# Substitutions in a minibinder against a SpoU-type methyltransferase

The target was a bacterial tRNA/rRNA methyltransferase SpoU type domain-containing protein.

Target sequence: MGLRHRRKEKRTAEEHALWKFERQRRQNLQAEPGQFPVTLVLDHLKPDFNIGKIFRSAHAFGACDVHLIGIEHFDPSPAVGSFKWVPAHFYKSWEECLSTLKADQYSFYALCPTAQQYLAQTTLSRKSAFILGHEEFGIRSEILSDPMVTPLAIEQFGDVDSLNVSVAASISLYEYCKQHSNG

Starting binder sequence: SEEEEAEALIEKYIAQLLAAESKEQLDAVLDLADDLSPDNREELYRRYQVAYRYAKRRGLLPEGRQ

Co-folded model of the target and the binder:
């Protein structure tokens, strides 16, 4: 059970995860946009469970697509097949992502637990983009300082510092659909 | 220059996407994606997504995997 055995298992698992991502990415290129003009911007999230869970919620709530900044790949297993149904777009920078979504006239809302404005009391634009940040470091200052971005908090009544990023994504999509799904 | 050659290459592949009349022709362009820089590969993928949906909505692609 030496180092060689551990390296072989780790390398095989990494190779399998990357192979799954690349195969499903090819399938994702044929995905149709969801019915609502609501999208998620995932900025430098860890390439772990949360991204796949976010894809499940994006599909369930009819989000049109998902935009990923600084994320080259992730383990798609937690999406339980939903990665093939929700178009994914990948970027190296906030500027590239912003330029694309600004041209489509999206309003930007950054989910930030310290924000003074609450999601539940905000009238969301018809075209809404919710920005979700790193699980430990939150939304990068480059994004929070952008005048195009409105920081929003999900109101909390308990004592946790922040909600899990996939939970925050689901709550935001639910609120959007509450406001816009019936016209 | 190397930048000019890279721009010409992705422009060539985008033109092939726009001219494609079958899933096989669209997918053949994807097989060339490894020739591109990472940034240009993502641009090609974005253009493929649009071209695929357009072709499908016009009935130019067969239903299913083939």
């Amino acid at each position: 059970m030496g180092l060689r055995h551990r390296r072989k298992e780790k390398r095989t698992a990494e190779e399998h995860a990357l192979w799954k991502f690349e195969r499903q990415r090819r399938q994702n290129l044929q995905a149709e946009p969801g019915q609502f003009p609501v999208t998620l911007v995932l900025d430098h999230l860890k390439p772990d469970f949360n991204i796949g869970k976010i894809f499940r919620s994006a599909h369930a709530f009819g989000a049109c697509d998902v935009h990923l900044i600084g994320i080259e790949h992730f383990d798609p297993s937690p999406a339980v097949g939903s990665f093939k149904w929700v178009p994914a777009h990948f970027y190296k920078s906030w500027e590239e992502c912003l330029s694309t979504l600004k041209a489509d006239q999206y309003s930007f809302y950054a989910l930030c637990p310290t924000a003074q404005q609450y999601l539940a009391q905000t009238t969301l634009s018809r075209k809404s983009a919710f920005i979700l940040g790193h699980e430990e470091f939150g939304i990068r200052s480059e994004i929070l300082s952008d005048p195009m971005v409105t920081p929003l908090a999900i109101e909390q009544f308990g004592d946790v510092d922040s909600l899990n990023v996939s939970v925050a994504a689901s709550i935001s999509l639910y609120e959007y659909c509450k406001q816009h799904s019936n016209g | 220059s190397e930048e000019e050659e890279a721009e010409a290459l992705i422009e060539k592949y985008i033109a092939q996407l726009l001219a494609a009349e079958s899933k096989e022709q669209l997918d053949a362009v994807l097989d060339l994606a490894d020739d591109l820089s990472p940034d240009n590969r993502e641009e090609l993928y974005r253009r493929y997504q649009v071209a695929y949906r357009y072709a499908k909505r016009r009935g130019l692609l067969p239903e299913g995997r083939q």

Every structure and binding outcome described here was computed rather than measured.

## Helix 3 near the target strand, and positions outside the interface

In trial 1, Gln49Pro made the binder far less likely to bind, by the model. Gln49, in binder helix 3, had rested against target Leu29 and hydrogen-bonded to His89 and the Ala88 backbone in a target strand. The variant could not be placed reliably. Proline cannot form those bonds and tends to distort helices, either of which could explain the result.

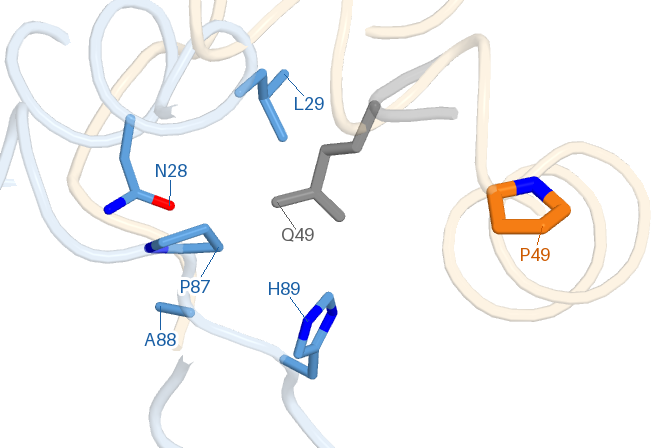
Gln49Pro beside target Leu29, Ala88 and His89, with the old side chain gray, the new one orange and target residues blue. Only one of the repeated predictions is pictured each time, with dashes for its possible hydrogen bonds; the discussion ignores those that don't recur across predictions.

Trial 2 combined Asp35Gly with Arg58His and came out ahead in the prediction, so both were kept. Neither position touched the target steadily, before or after, but the binder shifted. In its helix 2, Leu26 met target Gln30, while Asp27 gained a backbone hydrogen bond and Asp34 a salt bridge with target Arg26. Binder Leu30, Asp39 and Glu42 lost packing against target Leu29, Lys92 and Phe90, respectively. The benefit was presumably indirect and could not be assigned to either substitution.

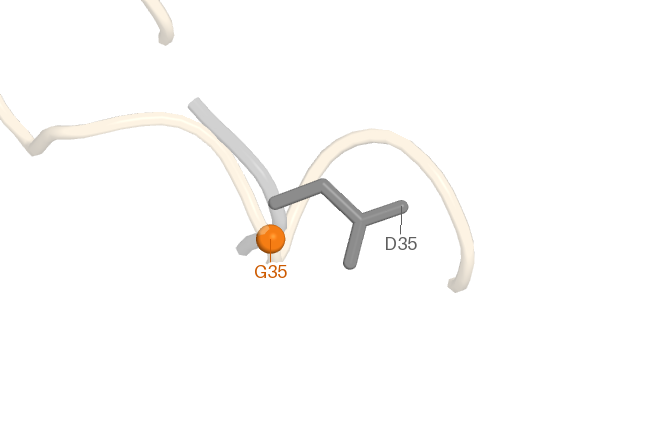
Asp35Gly, with no target residue near enough to be drawn.

With Leu32Ile and Gln49Met, trial 3 was more likely to bind, by the model, and became the best design so far. Position 32 remained without a steady target contact. Gln49 had been hydrogen-bonding to target Arg25 and the Ala88 backbone; methionine gave up those bonds, kept the Leu29 contact and added Pro87 and His89. Elsewhere, binder Leu30 regained target Leu29, Tyr52 hydrogen-bonded to the target Ala31 backbone, and Lys56 reached target Pro33. A flexible nonpolar side chain may suit the surface around Leu29, although Gln49Met was not tested alone.

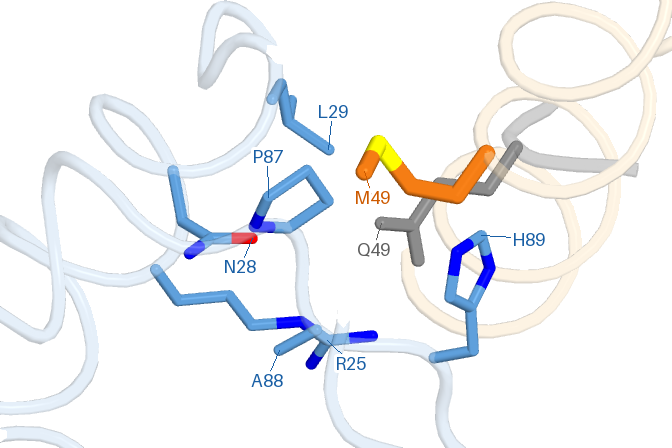
Gln49Met among target Arg25, Leu29, Pro87, Ala88 and His89.

## Charged positions on helices 2 and 3

Arg53Gln, in trial 4, came out far behind the best design so far in the prediction. Arg53 had formed salt bridges with target Asp65 and Asp104 and leaned on His89, whereas glutamine touched only Pro33. Neighbouring contacts also rearranged, and binder Tyr52 lost its hydrogen bond. Removing a positive charge beside two acidic residues was a plausible cause.

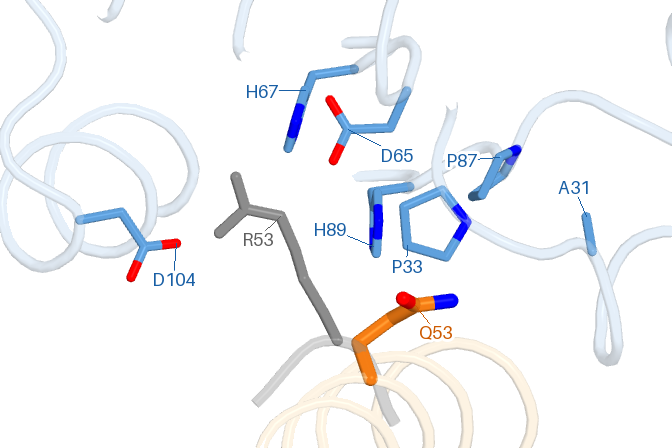
Arg53Gln with target Pro33, Asp65, His89 and Asp104.

Trial 5 introduced Asp31Trp, which the model made far less likely to bind. Asp31 had been paired with target Arg26 in a salt bridge, and the variant had no dependable placement. A bulky, uncharged ring probably could not stand in for that charge pair.

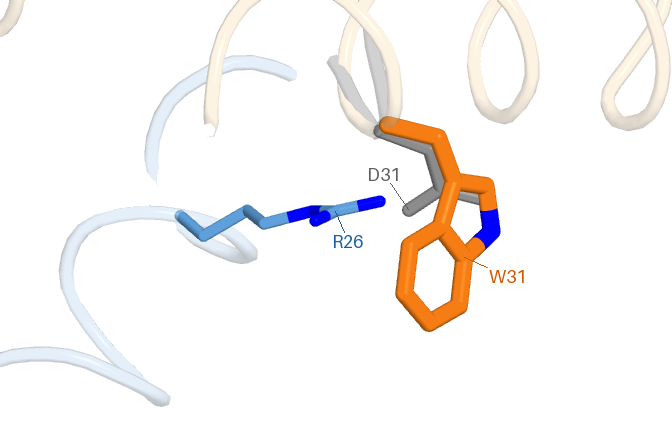
Asp31Trp next to target Arg26.

In trial 6, Glu42Asp and Arg46Glu together fell far behind in the prediction. The binder moved, although the shorter Asp42 preserved the salt bridge to target Arg25. Position 46 still lay against target Phe90 but lost its salt bridge to Glu96. Repulsion between the glutamates, the shorter reach at position 42, or both may have been responsible.

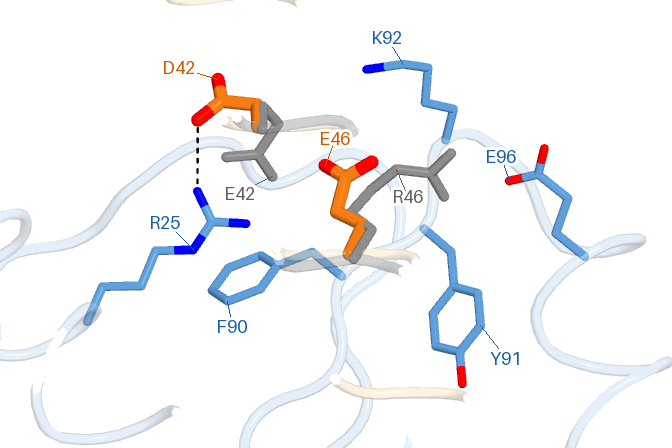
Glu42Asp and Arg46Glu with target Arg25, Phe90 and Glu96.

Trial 7, Arg53Glu, was far less likely to bind, by the model. No reliable complex emerged. The substitution put a negative charge where arginine had bridged target Asp65 and Asp104; together with trial 4, this suggested that the arrangement depended on arginine's charge or reach.

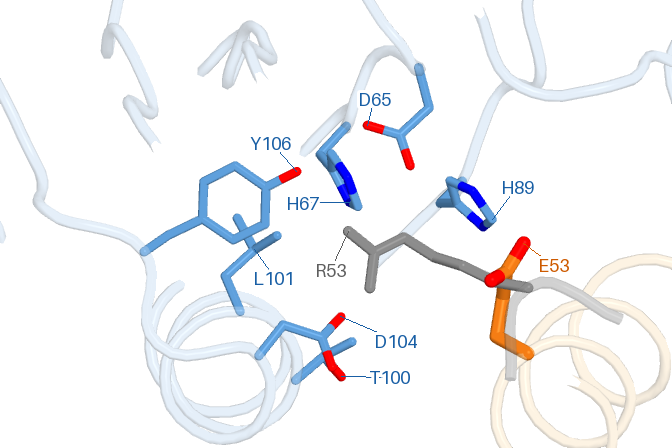
Arg53Glu with target Asp65, His89 and Asp104.

Pairing Arg46Ser with Arg53Gln put trial 8 far behind in the prediction. The two arginines had supplied salt bridges to target Glu96, Asp65 and Asp104 and packing against Phe90 and His89. Without them, the binder's position was uncertain. Because Arg53Gln had been costly alone, the effect of Arg46Ser remained unknown.

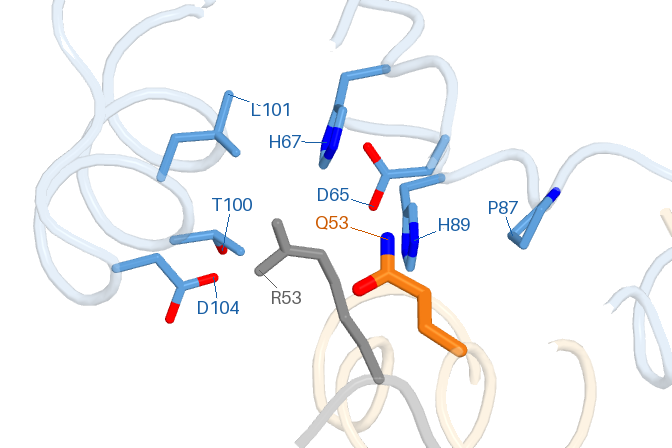
Arg53Gln near target Asp65, Pro87, His89 and Asp104.

## The surface around target Leu29

Leu30Phe, in trial 9, came out far ahead in the prediction and was carried forward. Like leucine, phenylalanine lay against target Arg26 and Leu29, but the binder settled differently. Its Asp27 and Asp39 gained salt bridges to target Arg23 and Lys92, respectively, and its Tyr48 hydrogen-bonded to target Gln30. Binder Leu26 drew back from Gln30, Asp27 lost its backbone hydrogen bond, and Arg46 left target Phe90. The larger, flat ring may have covered the arginine and leucine more fully, seating the binder in a way that favored the new polar contacts.

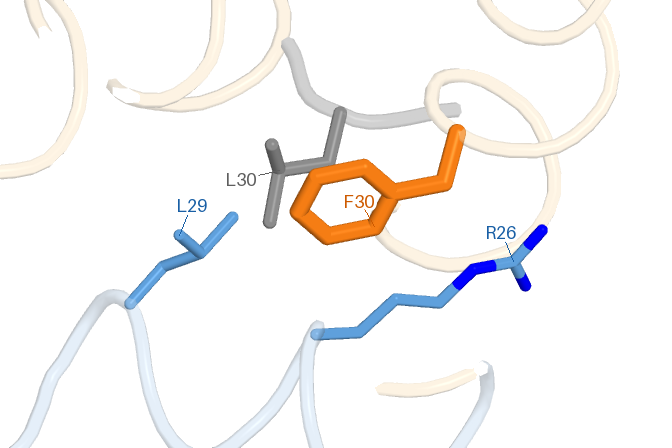
Leu30Phe beside target Arg26 and Leu29.

Trial 10 carried Tyr52Phe and Arg53Ser and was, by the model, far less likely to bind. In the best design so far, Tyr52 rested on target Gln30, and Arg53 now lay against target Pro33 instead of bridging the aspartates. The variant found no convincing position. Loss of the tyrosine hydroxyl or of the long arginine side chain could have contributed.

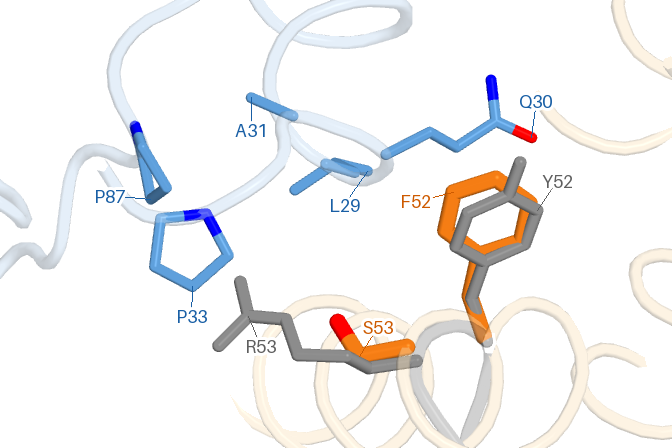
Tyr52Phe and Arg53Ser with target Gln30, Ala31 and Pro33.

For Tyr45Phe with Tyr52Leu, trial 11, the prediction placed the variant far behind. Tyr45 had covered target Arg25 and Leu29, and Tyr52 target Gln30. The new complex was too uncertain to interpret, so the missing hydroxyl at position 45 could not be separated from the missing ring at position 52.

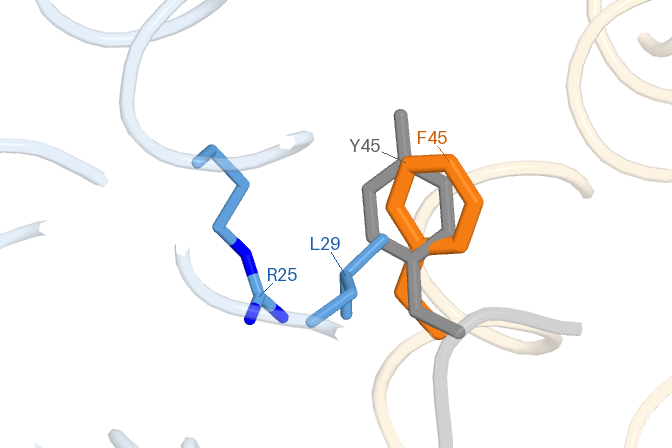
Tyr45Phe beside target Arg25 and Leu29.

Leu26Met and Tyr45Phe left the trial 12 binder far less likely to bind, by the model. Leu26 had only grazed target Gln30, while Tyr45 had lain against Arg25 and Leu29; the variant lacked a trustworthy placement. Tyr45Phe was shared with trial 11, hinting that the hydroxyl mattered, but it was never tested alone and the contacts showed no hydrogen bond to explain it.

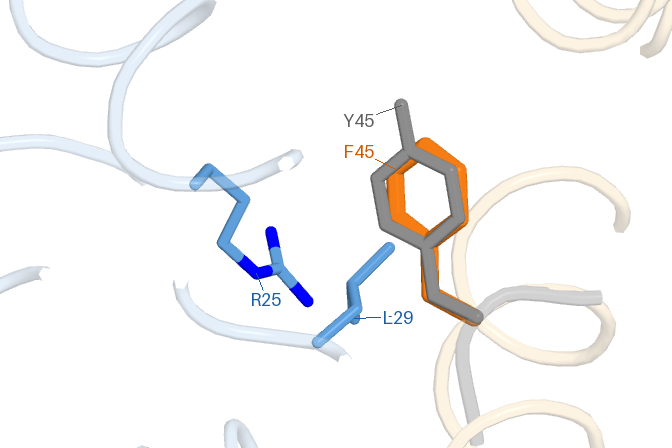
Tyr45Phe with target Arg25 and Leu29.

Trial 13 joined Tyr45Arg to Arg53Met and finished far behind in the prediction. No well-defined interface replaced the contacts of Tyr45 with target Arg25 and Leu29, or of Arg53 with target Pro33. The new arginine might have been repelled by Arg25, though replacing Arg53 could also have caused the loss.

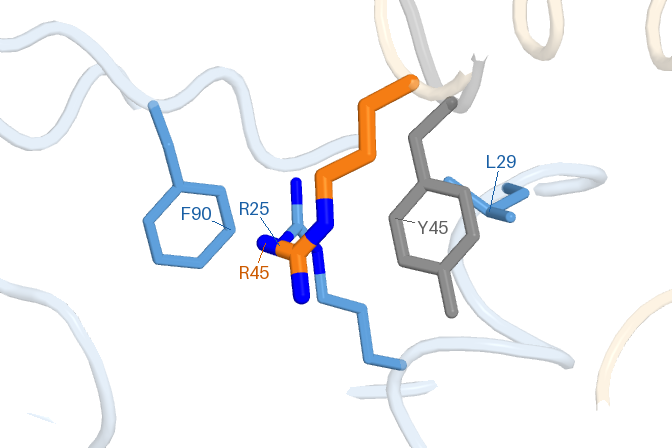
Tyr45Arg near target Arg25, Leu29 and Phe90.

In trial 14, Met49Gln and Arg53Glu made binding far less likely, by the model. Met49 had fitted against target Leu29, Pro87 and His89, and Arg53 against Pro33, but the variant's placement was unresolved. Since Arg53Glu had already been damaging alone, this said little about restoring glutamine.

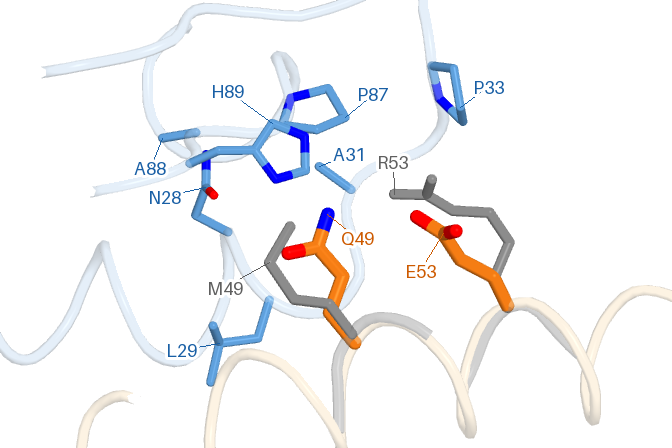
Met49Gln and Arg53Glu with target Leu29, Pro33, Pro87 and His89.

Leu26Asn with Met49Tyr, in trial 15, came out far behind in the prediction. Position 26 still only brushed target Gln30, and tyrosine touched the same residues as methionine. However, the binder shifted, losing the Asp27 salt bridge to target Arg23, along with Tyr48 packing and an Arg65 hydrogen bond at target Gln30. The rigid ring may have displaced the binder, although Leu26Asn could not be excluded.

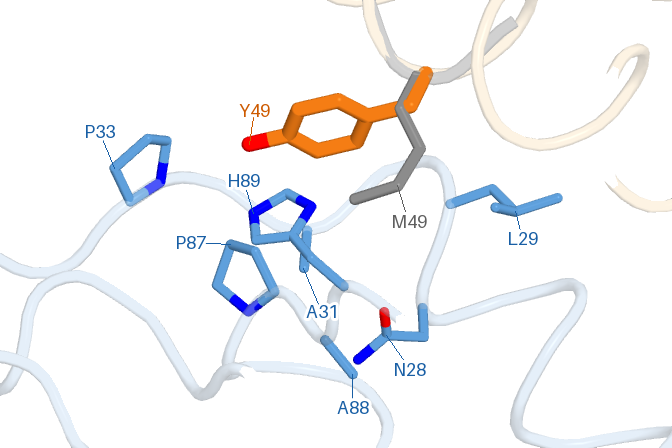
Met49Tyr among target Leu29, Pro87 and His89.

## The whole interface

The best design overall came from trial 9 and carried Leu30Phe, Leu32Ile, Asp35Gly, Gln49Met and Arg58His. It was far ahead of the start in the prediction, with a confidently modelled interface.

Final binder sequence: SEEEEAEALIEKYIAQLLAAESKEQLDAVFDIADGLSPDNREELYRRYMVAYRYAKRHGLLPEGRQ

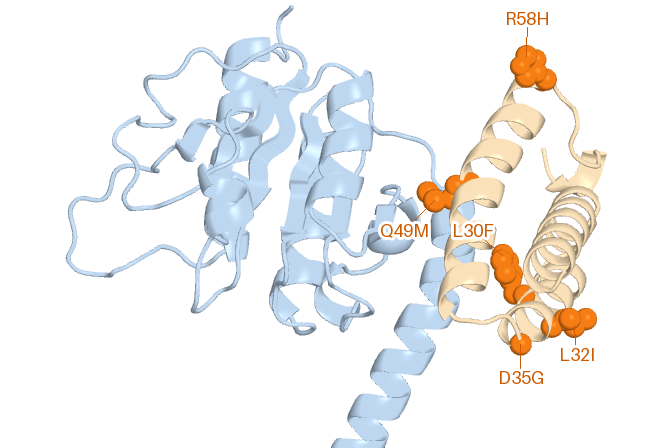
The final complex, with the target pale blue, the binder pale orange and side chains that differ from the start as orange spheres.

The predictions favored a binder that surrounded target Leu29 with aromatic and nonpolar side chains: Phe30, Tyr45, Tyr48 and a flexible Met49. Of these, only Phe30 was supported by a single substitution. Around this core, they favored acidic residues facing the target's basic ones: binder Asp27 and Asp31 at Arg23 and Arg26, Asp34 at Arg26, Glu42 at Arg25, and Asp39 at Lys92. Binder Tyr48, Tyr52 and Arg65 engaged target Gln30, while the long, basic Arg53 and Lys56 met target Pro33 and Glu32, respectively.

The predictions disfavored proline at binder position 49, tryptophan in place of Asp31, and glutamine or glutamate in place of Arg53. Less certainly, because the evidence came from paired substitutions, they also argued against replacing Tyr45 or Tyr52, putting tyrosine at position 49, or shortening Glu42 while reversing the charge of Arg46.